Minibinder variants against an Oscillospiraceae sensory transduction regulator

The target is a sensory transduction regulator from Oscillospiraceae, possibly a single domain of it.

Target sequence: MLSSTRQFTDAMDNKGIKYEYKGTTDSGKDVVVLRYTCENISTLTLQFFFDEDCKSVAIRMFDLVKFPESKLPTMLAAINQQNARFRFVKFVIDTNDHTVQAEADVAFRSHDVGDICLEYVSRCINICDDAYPELMKALWG

Starting binder sequence: QTKEERIEQFFEVLEQMLEQGVISEELYEKAEETIDEEAEAAEGSKNEPLQVLNGILHLLDDKQMDKFLELMKKYQ

Predicted starting complex, target first:
């Protein structure tokens, strides 16, 4: 377990927050997964990919919205509107499977990893949950 | 429209797609299971019909998704 990963898991342990440590990827990244029931999203999965150098983390919320290829221009406009609405967390389309995902990338100084990651748990949850109805309405309507 | 009315509309559209041969019986049954699972998982959620819709779209290919969304327009 990387030192940055341990700072996050220690911070979560102190607050009684549930998570799963998935181990290390082939590229040397540590993976931590959290799941939340939100107001608008029944299950939001947050995946934290801690870089081997312990200086940053990539946070990913995959597969938020599924849409057909014909709706790609509509969904590109919809994510642009949400990206203009929110800071810190950005929406991106995976053009291979036609899904919307959310992304955050956070850099650390040496000692605040736990507090920063906990802040971003809240930011990711709130921004994804606030954007989700608008993304789905764009698709539906 | 209530959440129950929306979910009923999803079933009506899926049945039409089955009758038209756009989806198989196996896919229709999977979609029914998915609606039940997503509705149960989203119980208490403010936007349960949107969660169910997202679940249905994950089962369909692009042409089936387009057909589903086209048929849903009559309920707008």
């Amino acid at each position: 377990m990387l030192s940055s990963t341990r700072q996050f898991t220690d911070a979560m342990d102190n607050k009684g927050i549930k998570y799963e440590y998935k181990g290390t990827t082939d590229s040397g990244k540590d993976v931590v997964v959290l799941r939340y029931t939100c107001e608008n999203i029944s299950t939001l999965t947050l995946q934290f990919f801690f870089d081997e150098d312990c200086k940053s983390v990539a946070i990913r919320m995959f597969d938020l919205v599924k849409f057909p290829e014909s709706k790609l221009p509509t969904m590109l406009a919809a994510i642009n509107q949400q990206n203009a609405r929110f800071r810190f967390v950005k929406f991106v389309i995976d053009t291979n499977d036609h899904t919307v995902q959310a992304e955050a990338d956070v850099a650390f100084r040496s000692h605040d990893v736990g507090d920063i990651c906990l802040e971003y748990v809240s930011r990711c949850i709130n921004i994804c949950d606030d954007a989700y109805p608008e993304l789905m309405k764009a698709l539906w309507g | 429209q209530t959440k129950e009315e929306r979910i009923e509309q999803f079933f009506e559209v899926l049945e039409q797609m089955l009758e038209q041969g756009v989806i198989s019986e196996e896919l229709y049954e999977k979609a029914e299971e998915t609606i039940d699972e997503e509705a149960e998982a989203a119980e208490g959620s403010k936007n349960e019909p949107l969660q169910v819709l997202n679940g249905i779209l994950h089962l369909l290919d692009d042409k089936q998704m387009d057909k589903f969304l086209e048929l849903m327009k009559k309920y707008q």

All structures and effects below are computed, and none has been confirmed by experiment.

In silico, p.Leu53Tyr with p.Met65Trp should sharply lower affinity for the target. In the parent, here the starting binder, Leu53 lies against target Met136 and Trp140, while binder Met65 rests on target Lys66, Phe67 and Pro68. The variant has no reliably placed complex. The larger rings may crowd these patches, though neither mutation is tested alone.

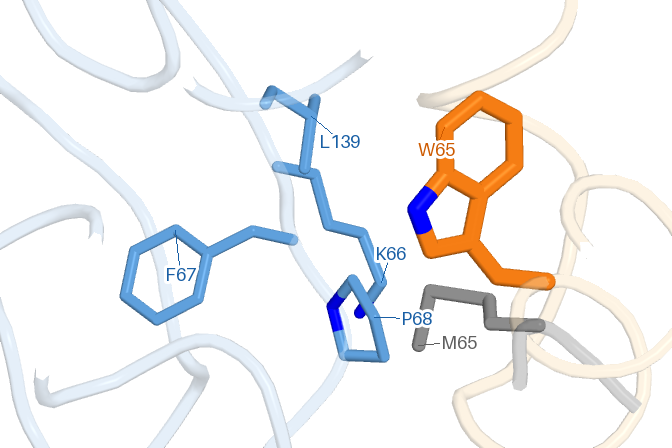
The p.Met65Trp site beside target Lys66, Phe67, Pro68 and Leu139, with the old side chain gray, the new one orange and target residues blue. Here and below, any dashes link polar atoms that lie close in one sampled model; the text goes by what most predictions agree on, which may be fewer bonds.

If you make p.Met72Ser, predicted binding goes down. Binder Met72, in helix 4, covers part of target Trp140, which the short, polar serine hardly reaches. Binder Gln51 also loses its hydrogen bond to target Tyr132. The tryptophan ring seems to need a longer, nonpolar partner.

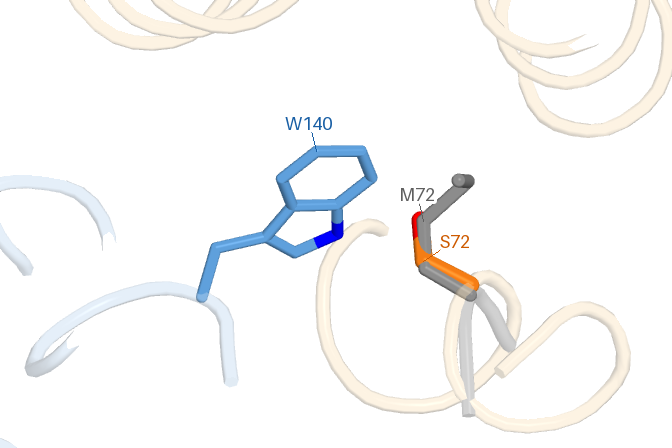
The p.Met72Ser site with target Trp140.

Per the model, p.Leu57Glu probably impairs recognition of the target severely. Binder Leu57, in helix 3, leans on target Lys66, and with glutamate there no convincing complex forms. An acid beside a lysine can look attractive, but the leucine probably serves as a nonpolar surface, where a charge would be costly to bury.

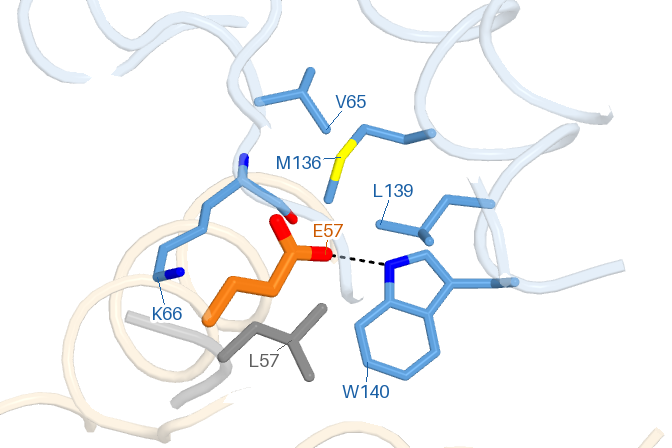
The p.Leu57Glu site among target Val65, Lys66, Met136, Leu139 and Trp140.

Combining p.Gln51Thr, p.Leu53Asp and p.Asp62Glu brings a large predicted loss in complex formation, and leaves the binder's position uncertain. In the parent, Gln51 hydrogen bonds to target Asn40, Ser42 and Tyr132, a span threonine may be too short to cover. Binder Asp53 brings charge to the nonpolar target Met136 and Trp140, and binder Glu62 keeps an acid near target Glu69. Any of these could contribute.

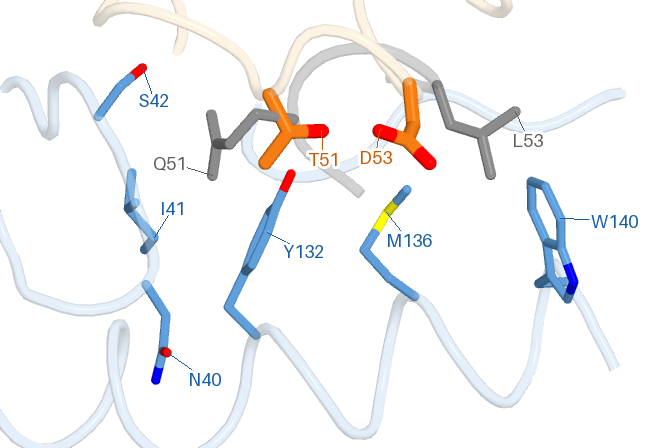
The p.Gln51Thr and p.Leu53Asp sites, laid onto the parent's pose, near target Asn40, Ile41, Ser42, Tyr132, Met136 and Trp140.

Modelled binding after p.Leu53Val, p.His58Phe and p.Met65Phe deteriorates greatly, with no dependable arrangement of the chains. The parent's His58 and Met65 both touch target Lys66, and its Leu53 touches target Met136 and Trp140. All the replacements are hydrophobic, so nonpolar character alone appears insufficient, and shape may matter too.

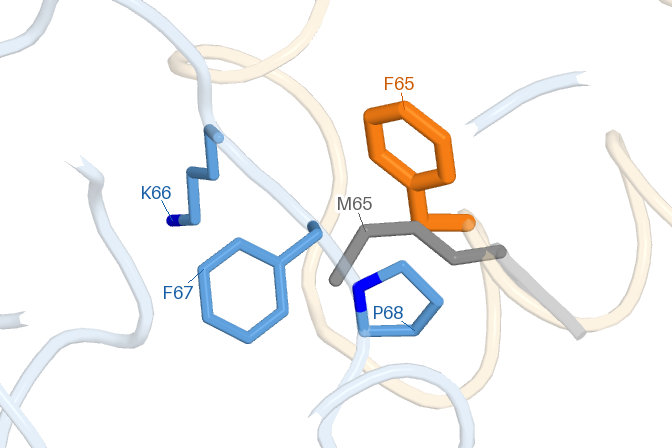
The p.Met65Phe site beside target Lys66, Phe67 and Pro68.

In silico, p.Lys46Arg with p.Leu53Lys should greatly reduce affinity. The parent's loop residue Lys46 forms a salt bridge with target Glu39, which arginine could in principle retain. A lysine at binder position 53, facing target Met136 and Trp140, is the likelier problem, but the variant gives no trustworthy complex in which to check.

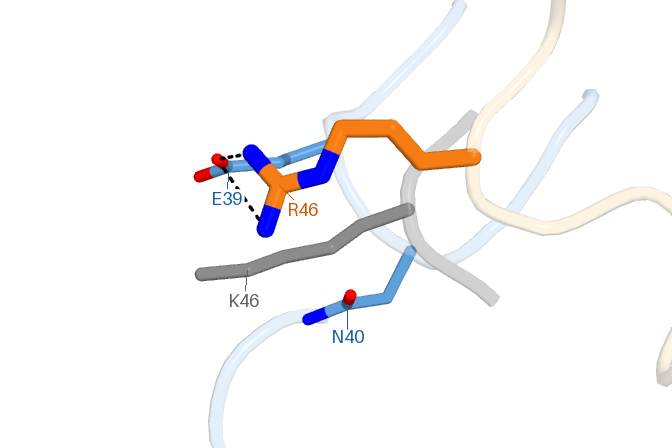
The p.Lys46Arg site near target Glu39 and Asn40.

If you make p.Lys46Arg, p.Leu53Gln and p.Met65Ile together, expected binding falls steeply, and the binder again cannot be placed with confidence. Glutamine puts a polar group where binder Leu53 met target Met136 and Trp140, and branched isoleucine may fit target Lys66, Phe67 and Pro68 less well than flexible methionine. Every replacement of binder Leu53 so far accompanies a large loss, always alongside other mutations.

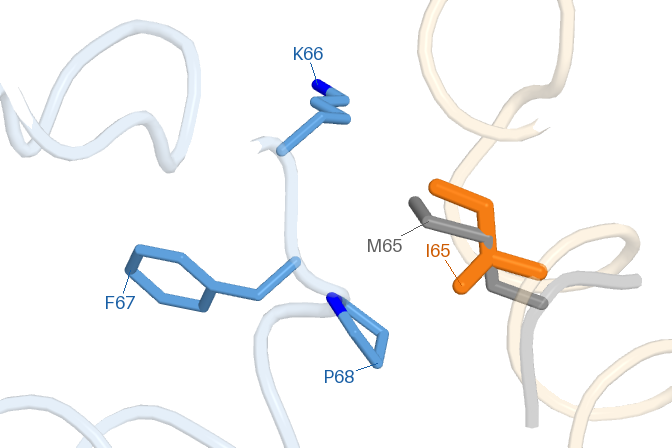
The p.Met65Ile site beside target Lys66, Phe67 and Pro68.

Per the model, the set p.Leu50Ile, p.Gln51His and p.Gln76Phe probably does serious harm to recognition. In the parent, Leu50 sits on target Pro133 and Met136, Gln51 links the target's Asn40 to Ser42 loop with its Tyr132, and the terminal Gln76 hydrogen bonds to the backbone of target Trp140. Histidine may not reproduce the glutamine's bonds, but without a settled complex the cause remains open.

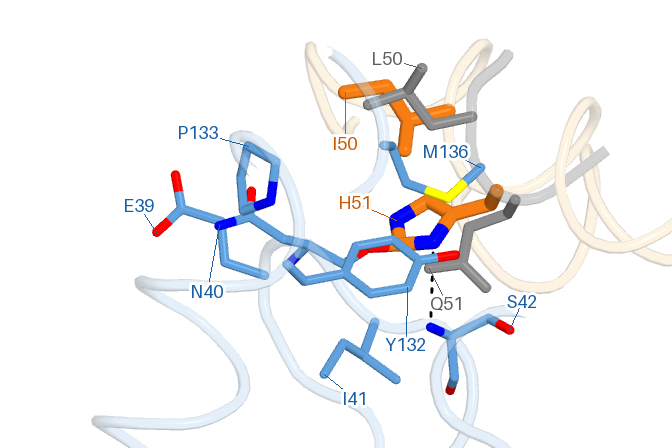
The p.Gln51His and p.Leu50Ile sites near target Asn40, Ile41, Ser42, Tyr132, Pro133 and Met136.

Pairing p.Ala42Leu with p.Asp62Asn brings a large predicted gain in complex formation, and this variant becomes the parent. Binder Ala42, in helix 2, only grazes target Ser42, whereas leucine settles against target Ile41 and Ser42. Binder Asn62 keeps the hydrogen bond to the backbone of target Glu69 while removing a negative charge from its vicinity. Better filling and less repulsion are both plausible, and their shares cannot be separated. Elsewhere, binder Glu38 gains a hydrogen bond to target Ser42, binder Asn47 reaches target Pro133, and binder Lys46 gives up its salt bridge to target Glu39.

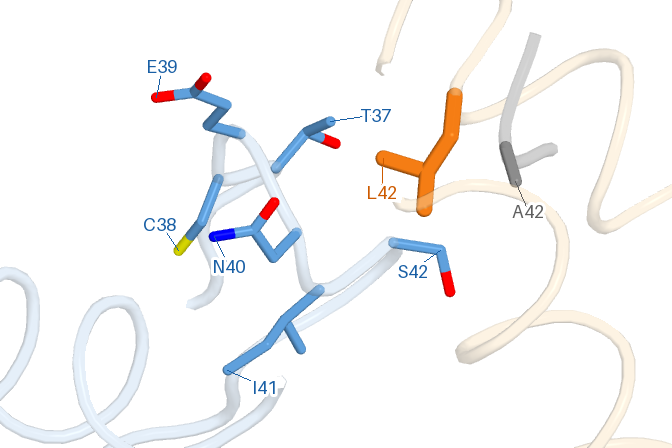
The p.Ala42Leu site along the target loop from Thr37 to Ser42.

Modelled binding after p.His58Met deteriorates. Methionine keeps the histidine's contact with target Lys66 and adds one with target Asp63, while binder Leu42 picks up target Asn40. These extra contacts do not explain the loss. Possibly a polar ring suits this charged patch better than a greasy chain.

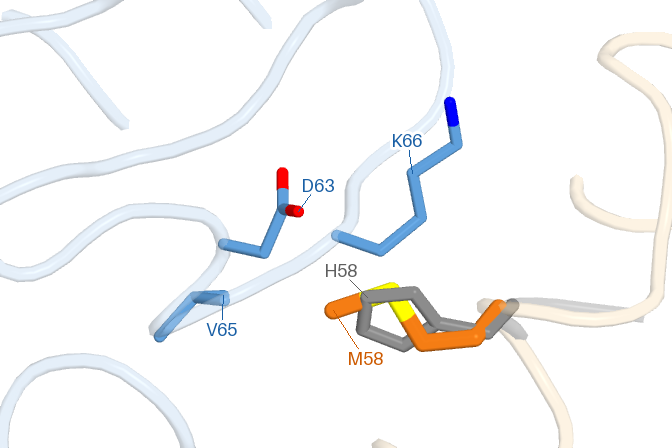
The p.His58Met site beside target Asp63, Val65 and Lys66.

In silico, p.Glu38Leu, p.Asn47His and p.Leu69Phe together should lower affinity substantially. Binder Leu38 cannot make the glutamate's hydrogen bond to target Ser42, and binder His47 stays against target Asn40 and Pro133 without the hydrogen bond to the former. Binder Phe69 extends from target Pro68 to Lys71 and Leu139. Binder Gln51 shifts toward target Asn40 and loses its hydrogen bond to target Tyr132, and binder Leu42 leaves target Ile41. Lost polar links may outweigh the added packing.

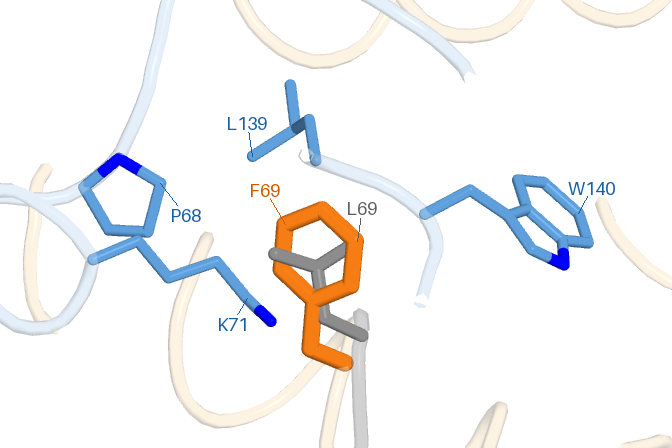
The p.Leu69Phe site among target Pro68, Lys71, Leu139 and Trp140.

If you make just p.Asn47His and p.Leu69Phe, predicted binding goes down, though less steeply. The new side chains make the same contacts as in the previous variant, and binder Gln51 loses its bond to the backbone of target Ser42. The comparison isolates p.Glu38Leu as an added cost in this background, plausibly because leucine cannot bond to that serine.

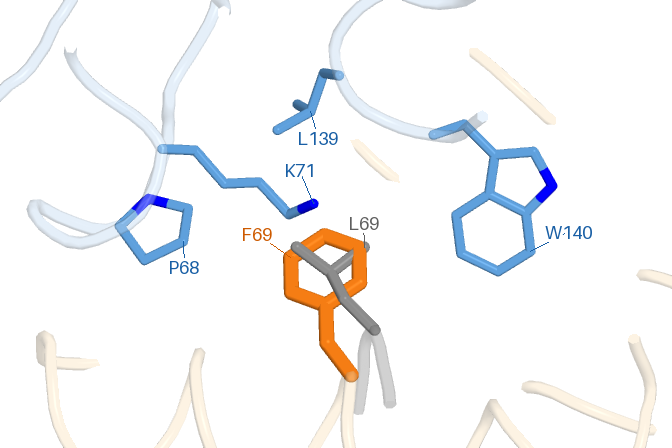
The p.Leu69Phe site with target Pro68, Lys71, Leu139 and Trp140.

Per the model, p.Asn54Asp with p.His58Met probably impairs recognition severely, leaving no credible complex. Binder Asn54 hydrogen bonds to target Tyr132 and the backbone of target Leu64 and Lys66, and touches target Met136. Since p.His58Met alone costs less, the aspartate appears to add real damage. It has nearly the same shape as asparagine, but is charged and cannot donate a hydrogen bond to a backbone carbonyl.

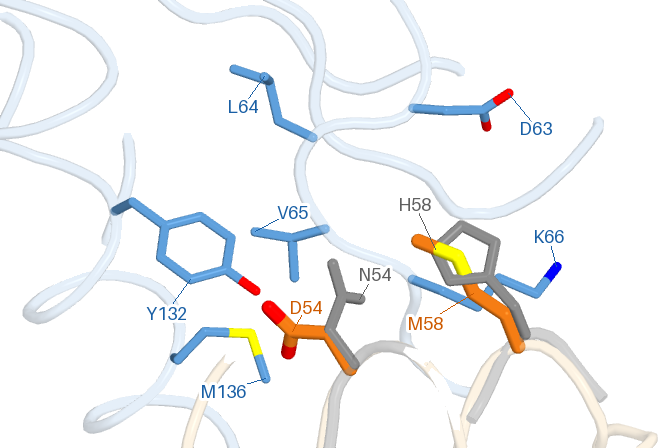
The p.Asn54Asp and p.His58Met sites, laid onto the parent's pose, near target Asp63, Leu64, Val65, Lys66, Tyr132 and Met136.

Joining p.Asn47His to p.His58Met brings a large predicted loss in complex formation. Binder His47 keeps a hydrogen bond to target Asn40 but no longer nestles against that residue or target Pro133. Binder Met58 touches target Asp63 and Lys66 as before. The drop exceeds that of p.His58Met alone, so histidine seems unhelpful in this setting, perhaps through the lost packing.

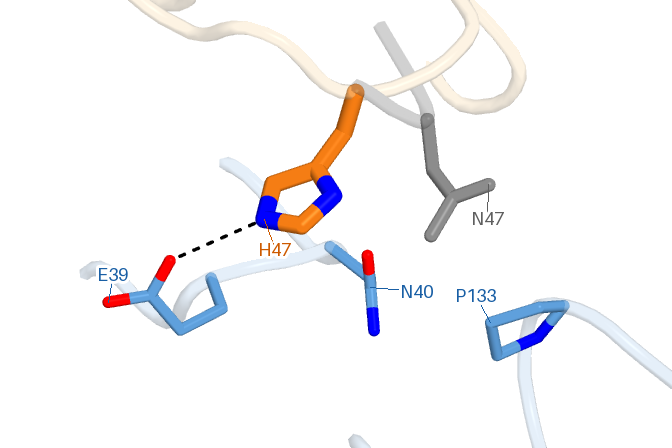
The p.Asn47His site near target Glu39, Asn40 and Pro133.

Modelled binding after p.Ser45Asn, p.His58Met and p.Leu69Phe deteriorates markedly. Binder Asn45 preserves the serine's bond to the backbone of target Glu39, binder Met58 adds target Asp63, and binder Phe69 adds target Leu139. However, binder Leu42 slips off target Ile41, and binder Asn47 and Leu50 both leave target Pro133. The larger side chains may be accommodated at the expense of the fit elsewhere.

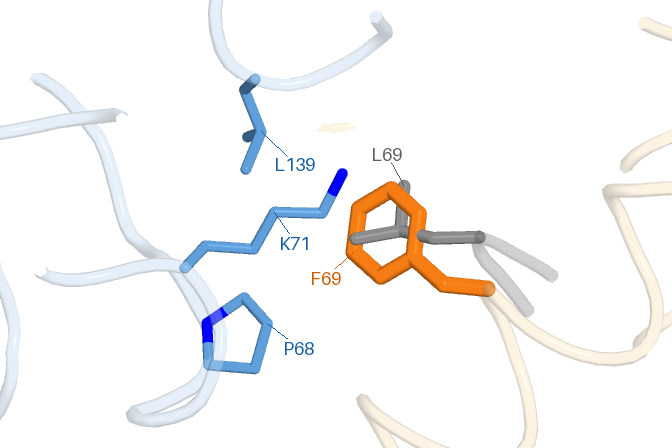
The p.Leu69Phe site beside target Pro68, Lys71 and Leu139.

In silico, p.Glu32Val, p.Asn47His and p.Gln51Ile together should weaken affinity considerably. Binder position 32 has no lasting target contact with either side chain. Binder Ile51 touches only target Asn40, giving up the glutamine's packing on target Ile41 and Ser42 and its hydrogen bonds to target Ser42 and Tyr132. Binder His47 lacks the bond to target Asn40, and binder Leu50 leaves target Pro133. Losing the glutamine's amide is a likely contributor, though it is not isolated.

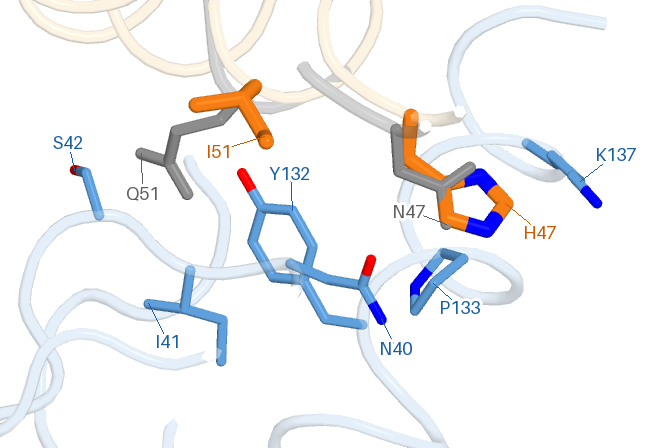
The p.Gln51Ile and p.Asn47His sites near target Asn40, Ile41, Ser42, Tyr132, Pro133 and Lys137.

If you make p.Arg6Val, predicted binding goes up, and the mutation is carried into the parent. In binder helix 1, valine touches target Trp140 as arginine did. Binder Leu42 gains target Asn40, while binder Gln76 loses its bond to the backbone of target Trp140. The contacts offer no clear reason, though a compact, uncharged side chain may sit more easily beside the ring.

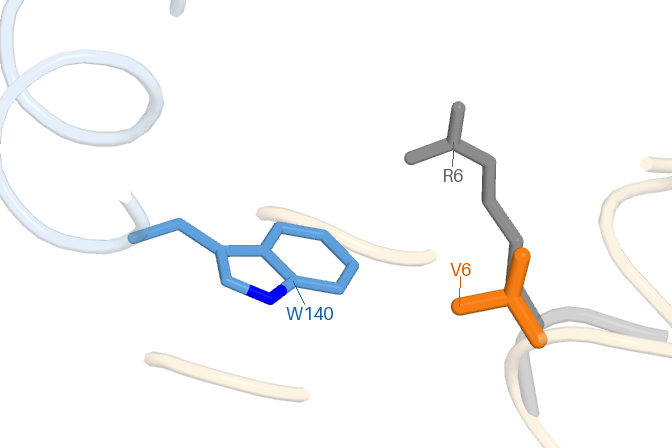
The p.Arg6Val site with target Trp140.

Per the model, p.Asn47His, p.Lys63Glu and p.Asp66Glu together probably enhance recognition, and all three are kept. The longer binder Glu66 retains the hydrogen bond to target Ser70 and also lies against target Pro68. Binder position 63 makes no persistent contact before or after, and binder His47 keeps target Pro133 while leaving target Asn40.

The surrounding interface rearranges. Binder Ser45 switches its hydrogen bond from target Glu39 to Asn40, the backbone of binder Leu50 bonds to target Trp140, and binder Gln51 bonds to the backbone of target Pro133. Binder Val6 leaves target Trp140, and binder Glu38 loses its bond to target Ser42. No single mutation can be credited, particularly as p.Asn47His accompanies losses in earlier backgrounds.

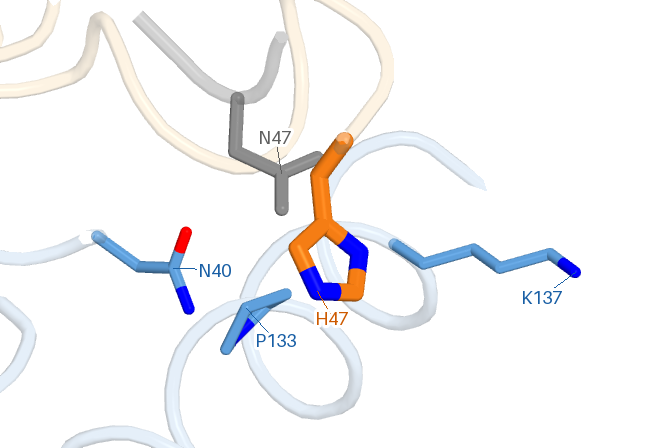
The p.Asn47His site near target Asn40, Pro133 and Lys137.

This variant is the best overall, with a confidently modelled interface and far better predicted binding than the starting binder. It carries p.Arg6Val, p.Ala42Leu, p.Asn47His, p.Asp62Asn, p.Lys63Glu and p.Asp66Glu.

Final binder sequence: QTKEEVIEQFFEVLEQMLEQGVISEELYEKAEETIDEEAEALEGSKHEPLQVLNGILHLLDNEQMEKFLELMKKYQ

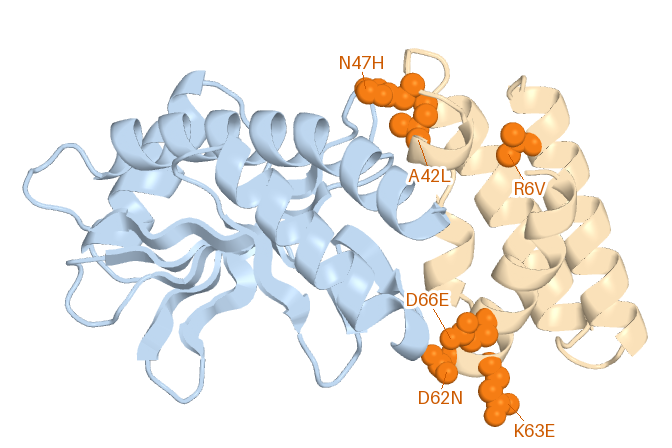
The whole final complex, with the target pale blue, the binder pale orange and side chains that differ from the start as orange spheres.

The predictions favor a nonpolar enclosure for target Trp140, supplied in the final design by binder Phe10, Leu50, Phe68, Leu69 and Met72, with serine at position 72 disfavored. Along target Lys66 to Ser70, they favor binder Met65 and Leu69 for packing, a neutral Asn62 bonding to the backbone of target Glu69, and a Glu66 that reaches target Pro68 and Ser70. The target's Asn40 to Ser42 loop appears to suit a leucine at binder position 42 and a small hydrogen-bonding residue such as binder Ser45. The support for binder Leu42, Asn62 and Glu66 comes from combined mutations.

The predictions also favor keeping amides at binder positions 51 and 54, which in the final design face target Pro133, Met136, Lys137 and Trp140, along with histidine at 58, glutamate at 38 and valine over arginine at 6. Binder Leu53 and Leu57 are best retained, although neither is among the final direct contacts. The changes to avoid are charges at binder positions 53, 54 and 57, methionine at 58 and, on the evidence of combinations only, aromatic rings at 65 and 69. Touching more of this target does not by itself improve predicted binding.